Fitting a minibinder to a DinB-like protein

The surface this minibinder covers on its target, a DinB-like domain-containing protein, is made of several helices and a connecting loop. A patch of nonpolar and aromatic side chains lies among arginines and many acidic residues.

The target sequence: MNAQVSEPWLRGTLTDVAAVQRAVLHALELAGEDLHRWCDSLTDEEVNRAHGKIASVAFQLRHIVGSIDRLLTYAEEKQLSAEQLEYLKAEDQQGGNTATLMAMLDRSLAEAAGRIRAFSPTELESPRVVGKKQLPATLGGLLVHVADHTQRHVGQAIVTAKLARG

The starting binder, 88 residues long: MSEQGRRNFNNARYFVGSVKAYRGLSPETLRRILRAARRKNDPEALAVLLDLYAAAGRKKALERAAKKLRRFVSKEEVEELLEKIRKS

Every complex described here is modeled, and every binding outcome is a prediction drawn from those models rather than a measurement. Each variant adds a mutation to the running best and is compared with it.

Is the p.Asn11Gln variant predicted to be a stronger binder than the starting design, or a weaker one? A stronger binder. In the binder's first helix, Asn11 rests against target Arg62 and Tyr87. Glutamine, one carbon longer, keeps both contacts, reaches target Ala90 and forms a hydrogen bond with Arg62. That reach seems to outweigh a lost hydrogen bond between binder Glu44 and target Thr100, and the mutation is carried forward.

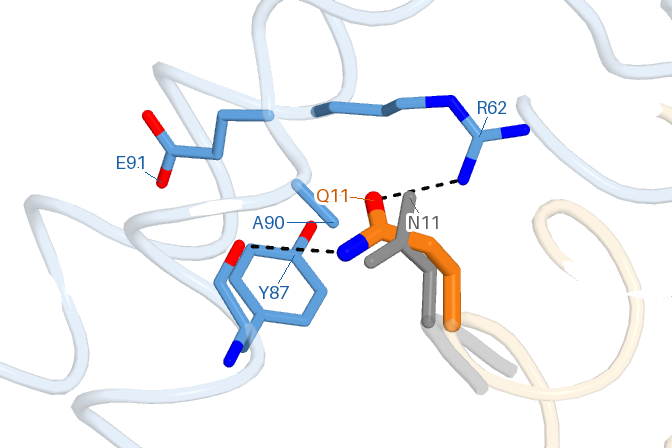
The p.Asn11Gln mutation, with the old side chain in gray, the new one in orange, and target Arg62, Tyr87, Ala90 and Glu91 in blue. The close-ups each come from a single predicted structure, whose polar contacts are dashed; the text goes by what most predictions agree on, which may be fewer bonds.

Does p.Thr29Leu strengthen the binder's hold on the target? No, predicted binding gets weaker. Thr29, in the binder's third helix, only grazes target Asp106, whereas leucine meets target Asp40, Ala99 and Met102. Some hydrogen bonds appear elsewhere, but binder Asn8 loses one to the backbone of target Gly96, and binder Arg32 loses its salt bridge to Asp106. The rearrangement may cost more than it gains.

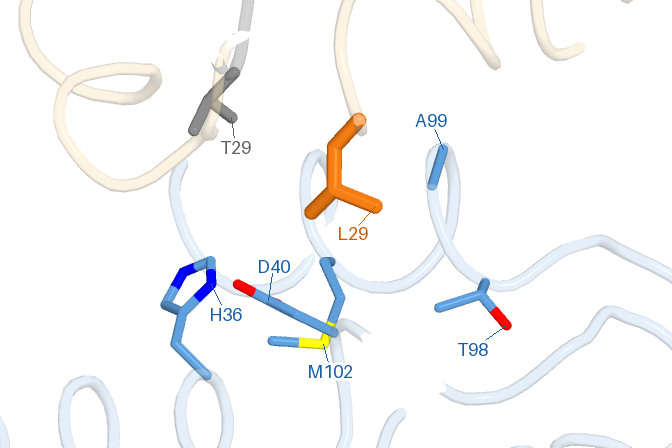
The p.Thr29Leu site near target Asp40, Ala99 and Met102, with the old binder laid onto the new pose.

Which label fits p.Ser18Trp: beneficial, detrimental or neutral? Strongly detrimental, by prediction. Ser18 sits in a binder loop, touching target Arg107 and hydrogen bonding to it. Tryptophan yields no reliable model of the complex, plausibly because its bulky rings cannot fit where a small hydroxyl does.

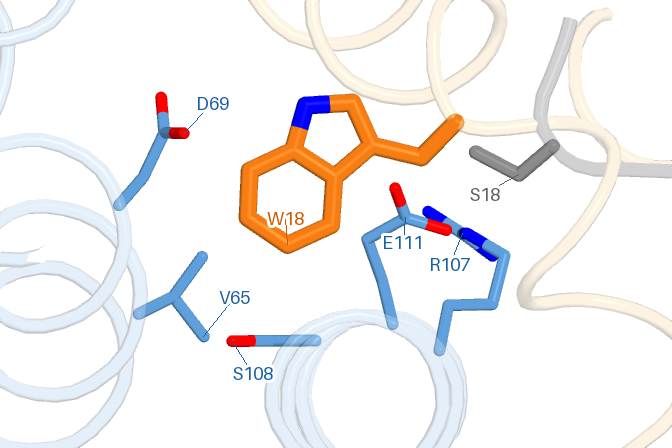
The p.Ser18Trp site with target Val65, Asp69, Arg107 and Glu111.

Is the interaction likely to be reinforced by p.Tyr14Arg? No, it is predicted to be badly undermined. From the binder's first helix, Tyr14 hydrogen bonds to target Asp69 and lies against Glu83, Gln84 and Tyr87. Arginine might seem suited to those acidic neighbors, but its placement is uncertain. Positive charge apparently cannot replace the flat ring and its hydroxyl.

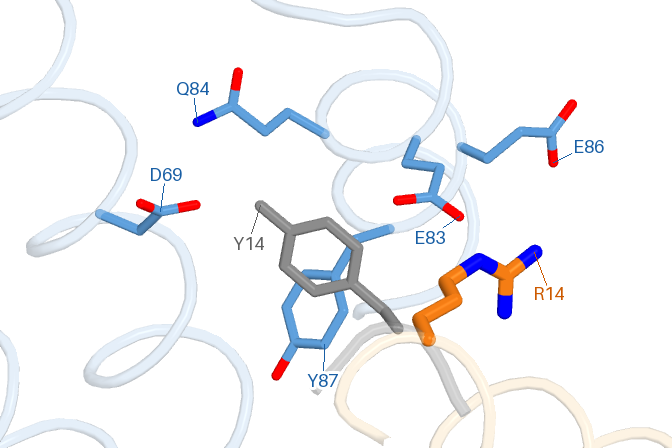
The p.Tyr14Arg site with target Asp69, Glu83, Gln84 and Tyr87.

Which better describes the p.Phe15Asp variant: stronger than the running best, or weaker? Much weaker, as computed. Phe15, also in the binder's first helix, nestles among target Val65, Tyr87, Met104 and Arg107. With aspartate, no dependable binding arrangement emerges. Removing the ring and pushing a charge into a largely nonpolar patch are both probable costs.

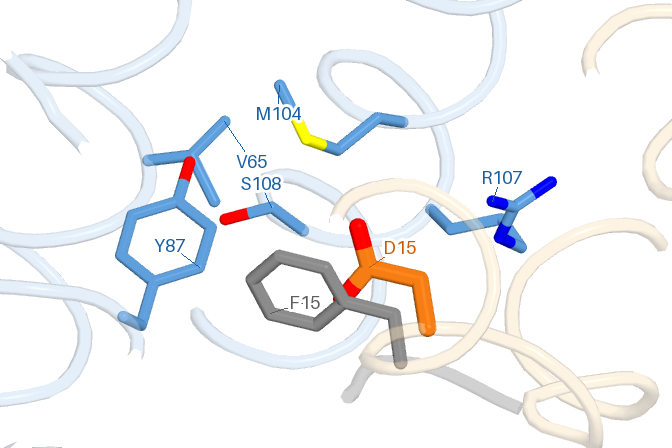
The p.Phe15Asp site with target Val65, Tyr87, Met104 and Arg107.

Does p.Phe15Tyr tighten the binder's grip? No, modeled binding weakens, though less than with aspartate. Tyrosine keeps the same target neighbors, but other contacts drop away: binder Gln11 with target Ala90, binder Tyr14 with target Gln84, and binder Arg32 with target Asp106. Making room for the hydroxyl may shift the surrounding interface.

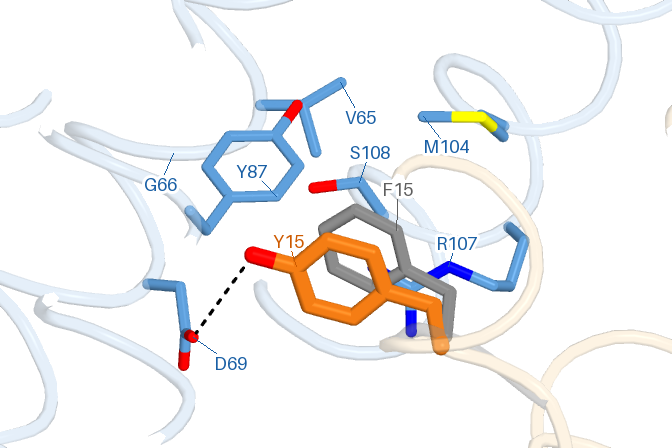
The p.Phe15Tyr site with target Val65, Asp69, Tyr87, Met104 and Arg107.

Would you call p.Phe15Glu beneficial, detrimental or neutral? Detrimental, by a wide predicted margin. The binder gives up the ring that lies against target Val65 and Met104, and the resulting complex is too uncertain to read contacts from. Glutamate is longer than aspartate but presumably has the same difficulty shedding water to enter this patch.

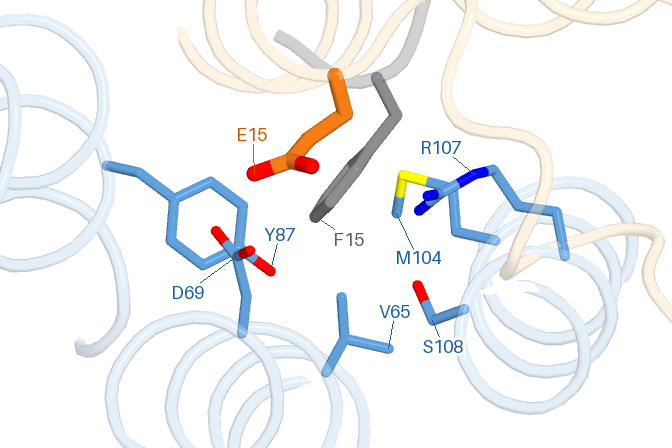
The p.Phe15Glu variant laid onto the earlier design's pose, beside target Val65, Tyr87, Met104 and Arg107.

Is p.Ile33Arg likely to reinforce the interaction? Yes, and the predicted gain is large. Ile33, in the binder's third helix, touches target Ala103 and Asp106 but cannot pair with a charge. Arginine forms salt bridges with target Asp40 and Asp106, hydrogen bonds to His36, and lies along Met102 and Ala103. Binder Tyr22 also gains contact with Ala103, including a backbone hydrogen bond, while binder Arg32 lets go of Asp106. A long side chain with a positive tip appears well matched to this acidic area, and the variant becomes the running best.

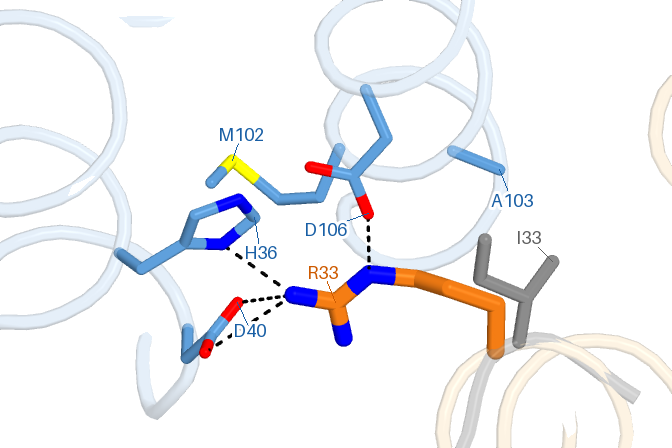
The p.Ile33Arg site with target His36, Asp40, Met102, Ala103 and Asp106.

Does p.Gln11Trp make a stronger binder than the running best, or a weaker one? A far weaker one, in the prediction. Binder Gln11 now leans on target Tyr87 and Ala90. The tryptophan variant cannot be placed with confidence, which suggests that this space takes a slender side chain more readily than a rigid double ring.

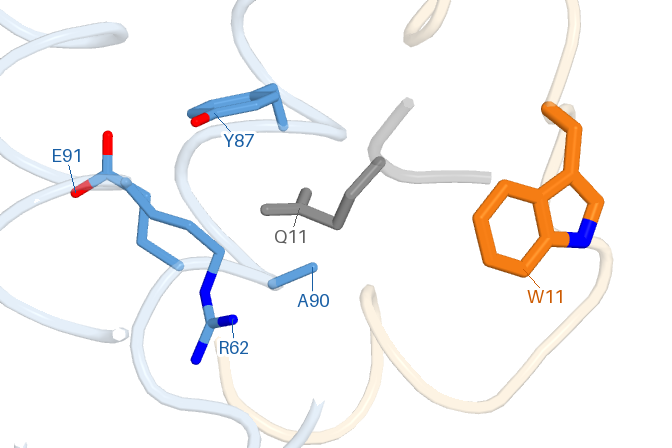
The p.Gln11Trp variant laid onto the earlier design's pose, beside target Arg62, Tyr87, Ala90 and Glu91.

Does p.Val48Glu help the binder hold on? No, computed binding falls sharply. Val48, in the binder's fourth helix, sits against target Thr100 and Met104. Glutamate leaves the docking unresolved, perhaps because it brings a charge to the edge of the nonpolar patch that binder Phe15 occupies.

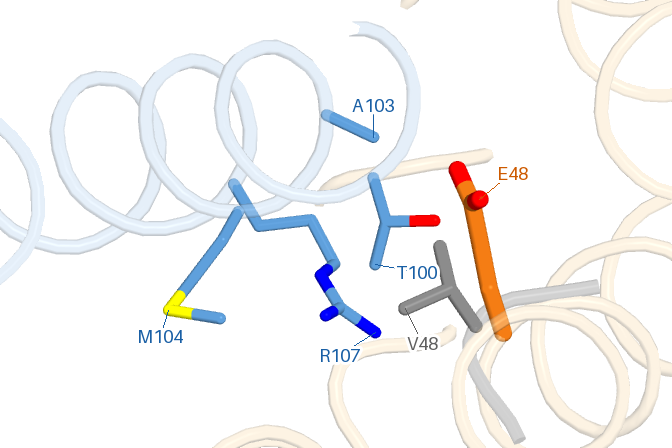
The p.Val48Glu site with target Thr100, Ala103, Met104 and Arg107.

Is p.Tyr22Arg beneficial, detrimental or neutral? It is predicted to be very detrimental. Tyr22, in the binder's second helix, covers target Ala103 and Arg107 and hydrogen bonds to the Ala103 backbone. The arginine variant gives no trustworthy structure. Losing the ring and setting a positive charge beside Arg107 could both contribute.

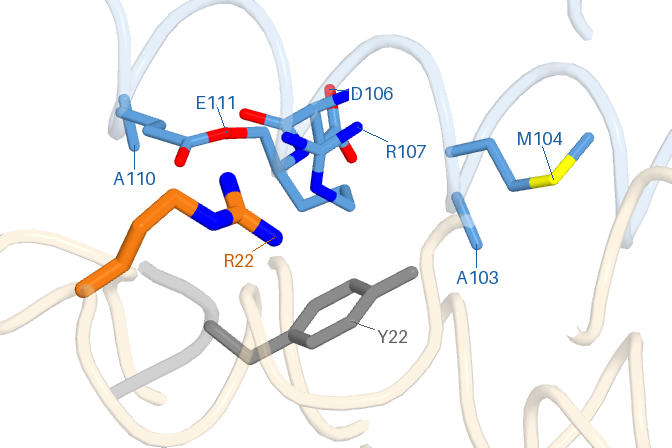
The p.Tyr22Arg variant laid onto the earlier design's pose, beside target Ala103, Asp106 and Arg107.

Is p.Thr29Leu likely to reinforce the interaction on the current running best? Yes, predicted binding improves greatly, and the mutation is kept. Binder Thr29 again only brushes target Asp106, but this time leucine settles against target His36. Binder Gln4 gains contact with target Gln94, while binder Arg33 loses its hydrogen bond to His36 and binder Val48 parts from target Thr100.

The only sequence difference from the earlier leucine variant is binder Arg33. It engages target Asp40 and Met102, where leucine previously landed, and may steer it toward a more suitable partner. The value of a mutation can depend on its neighbors.

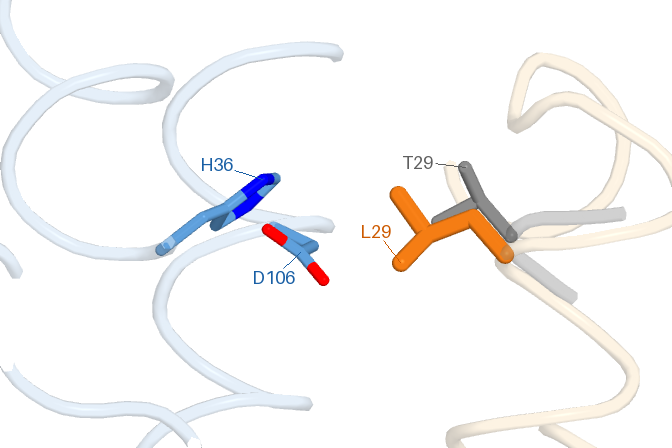
The p.Thr29Leu site with target His36 and Asp106.

On this background, is p.Phe15Glu a stronger binder or a weaker one? Again a much weaker one, as modeled. Binder Phe15 now touches target Asp69 as well as Val65, Tyr87, Met104 and Arg107, so glutamate could face a like charge in addition to nonpolar surroundings. No convincing complex results, despite the changes in the binder's third helix.

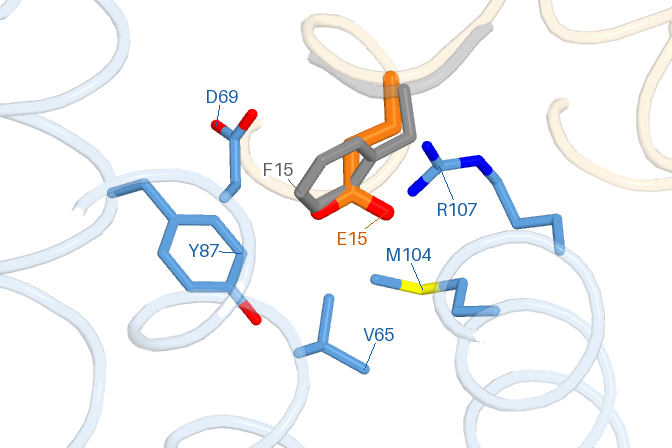
The p.Phe15Glu variant laid onto the earlier design's pose, beside target Val65, Asp69, Tyr87, Met104 and Arg107.

Does p.Arg31Glu strengthen the hold on the target? No, binding is expected to be far weaker. Arg31, in the binder's third helix, has no consistent target contact, yet reversing its charge leaves the binder's position in doubt. The contacts do not explain this result.

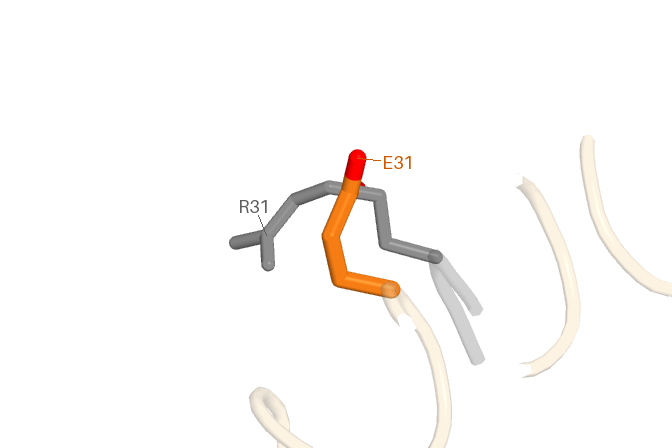
The p.Arg31Glu site, with no target residue close enough to be drawn.

Which label suits p.Gln11Trp now: beneficial, detrimental or neutral? Still severely detrimental, by prediction. Binder Gln11 here hydrogen bonds to target Gln93 and the Tyr87 backbone while touching Tyr87 and Ala90. Tryptophan again finds no credible fit, consistent with its being too bulky.

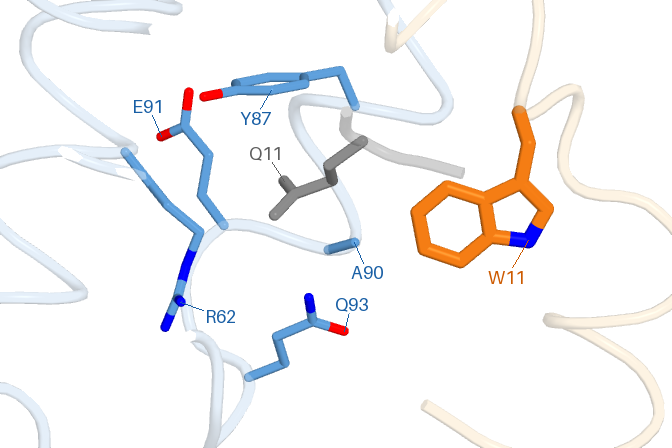
The p.Gln11Trp variant laid onto the earlier design's pose, beside target Tyr87, Ala90 and Gln93.

Is the interaction likely to be reinforced by p.Gln11Met? No, it is predicted to stay about as it is, so the binder keeps Gln11. Methionine gives up glutamine's hydrogen bonds but touches target Arg62 and Glu91 along with Tyr87 and Ala90. Binder Asn8 gains a hydrogen bond to the backbone of target Gly96, and binder Gln4 loses its packing against target Gln94. Length and flexibility may matter more here than the amide itself.

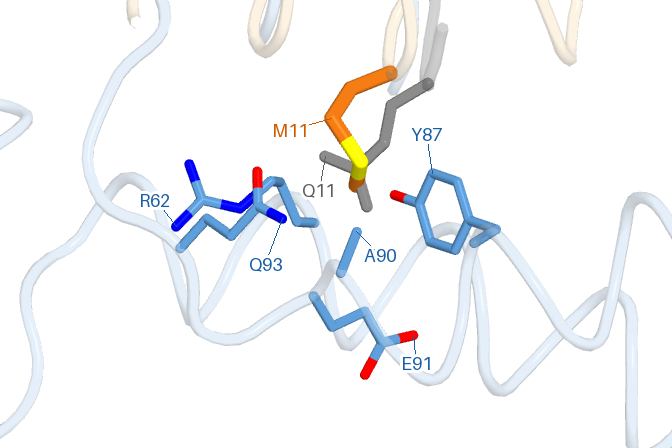
The p.Gln11Met site with target Arg62, Tyr87, Ala90, Glu91 and Gln93.

The best design overall is p.Asn11Gln/p.Thr29Leu/p.Ile33Arg. It is predicted to bind far better than the start, and its interface is modeled with confidence.

Its sequence: MSEQGRRNFNQARYFVGSVKAYRGLSPELLRRRLRAARRKNDPEALAVLLDLYAAAGRKKALERAAKKLRRFVSKEEVEELLEKIRKS

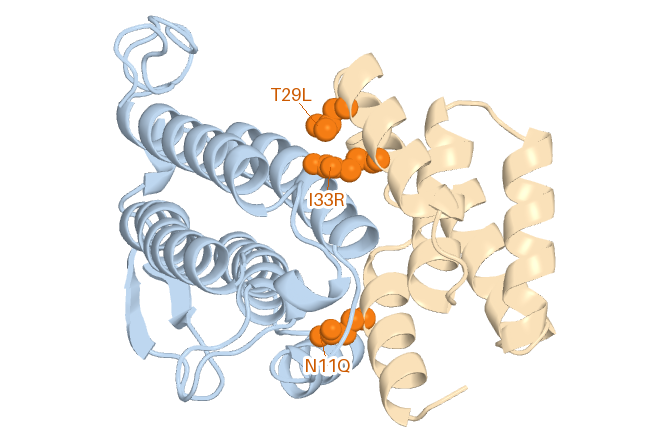
The whole final complex, with the target in pale blue, the binder in pale orange, and the side chains that differ from the start as orange spheres.

For this target, the predictions favor an aromatic core on the binder: Phe15 on the patch around target Val65 and Met104, Tyr14 reaching target Asp69, and Tyr22 over target Ala103 and Arg107. Around it, they favor a small serine at binder position 18, a nonpolar valine at 48, and a flexible glutamine or methionine at 11. In the third helix, they favor binder Arg33 bridging target Asp40 and Asp106 and, only with that arginine present, binder Leu29 against target His36.

The binder changes they disfavor are acids at positions 15 and 48, an added hydroxyl at 15, tryptophan at 11 or 18, and arginine in place of Tyr14 or Tyr22. They also argue against glutamate at 31, even though the arginine there makes no steady contact with the target.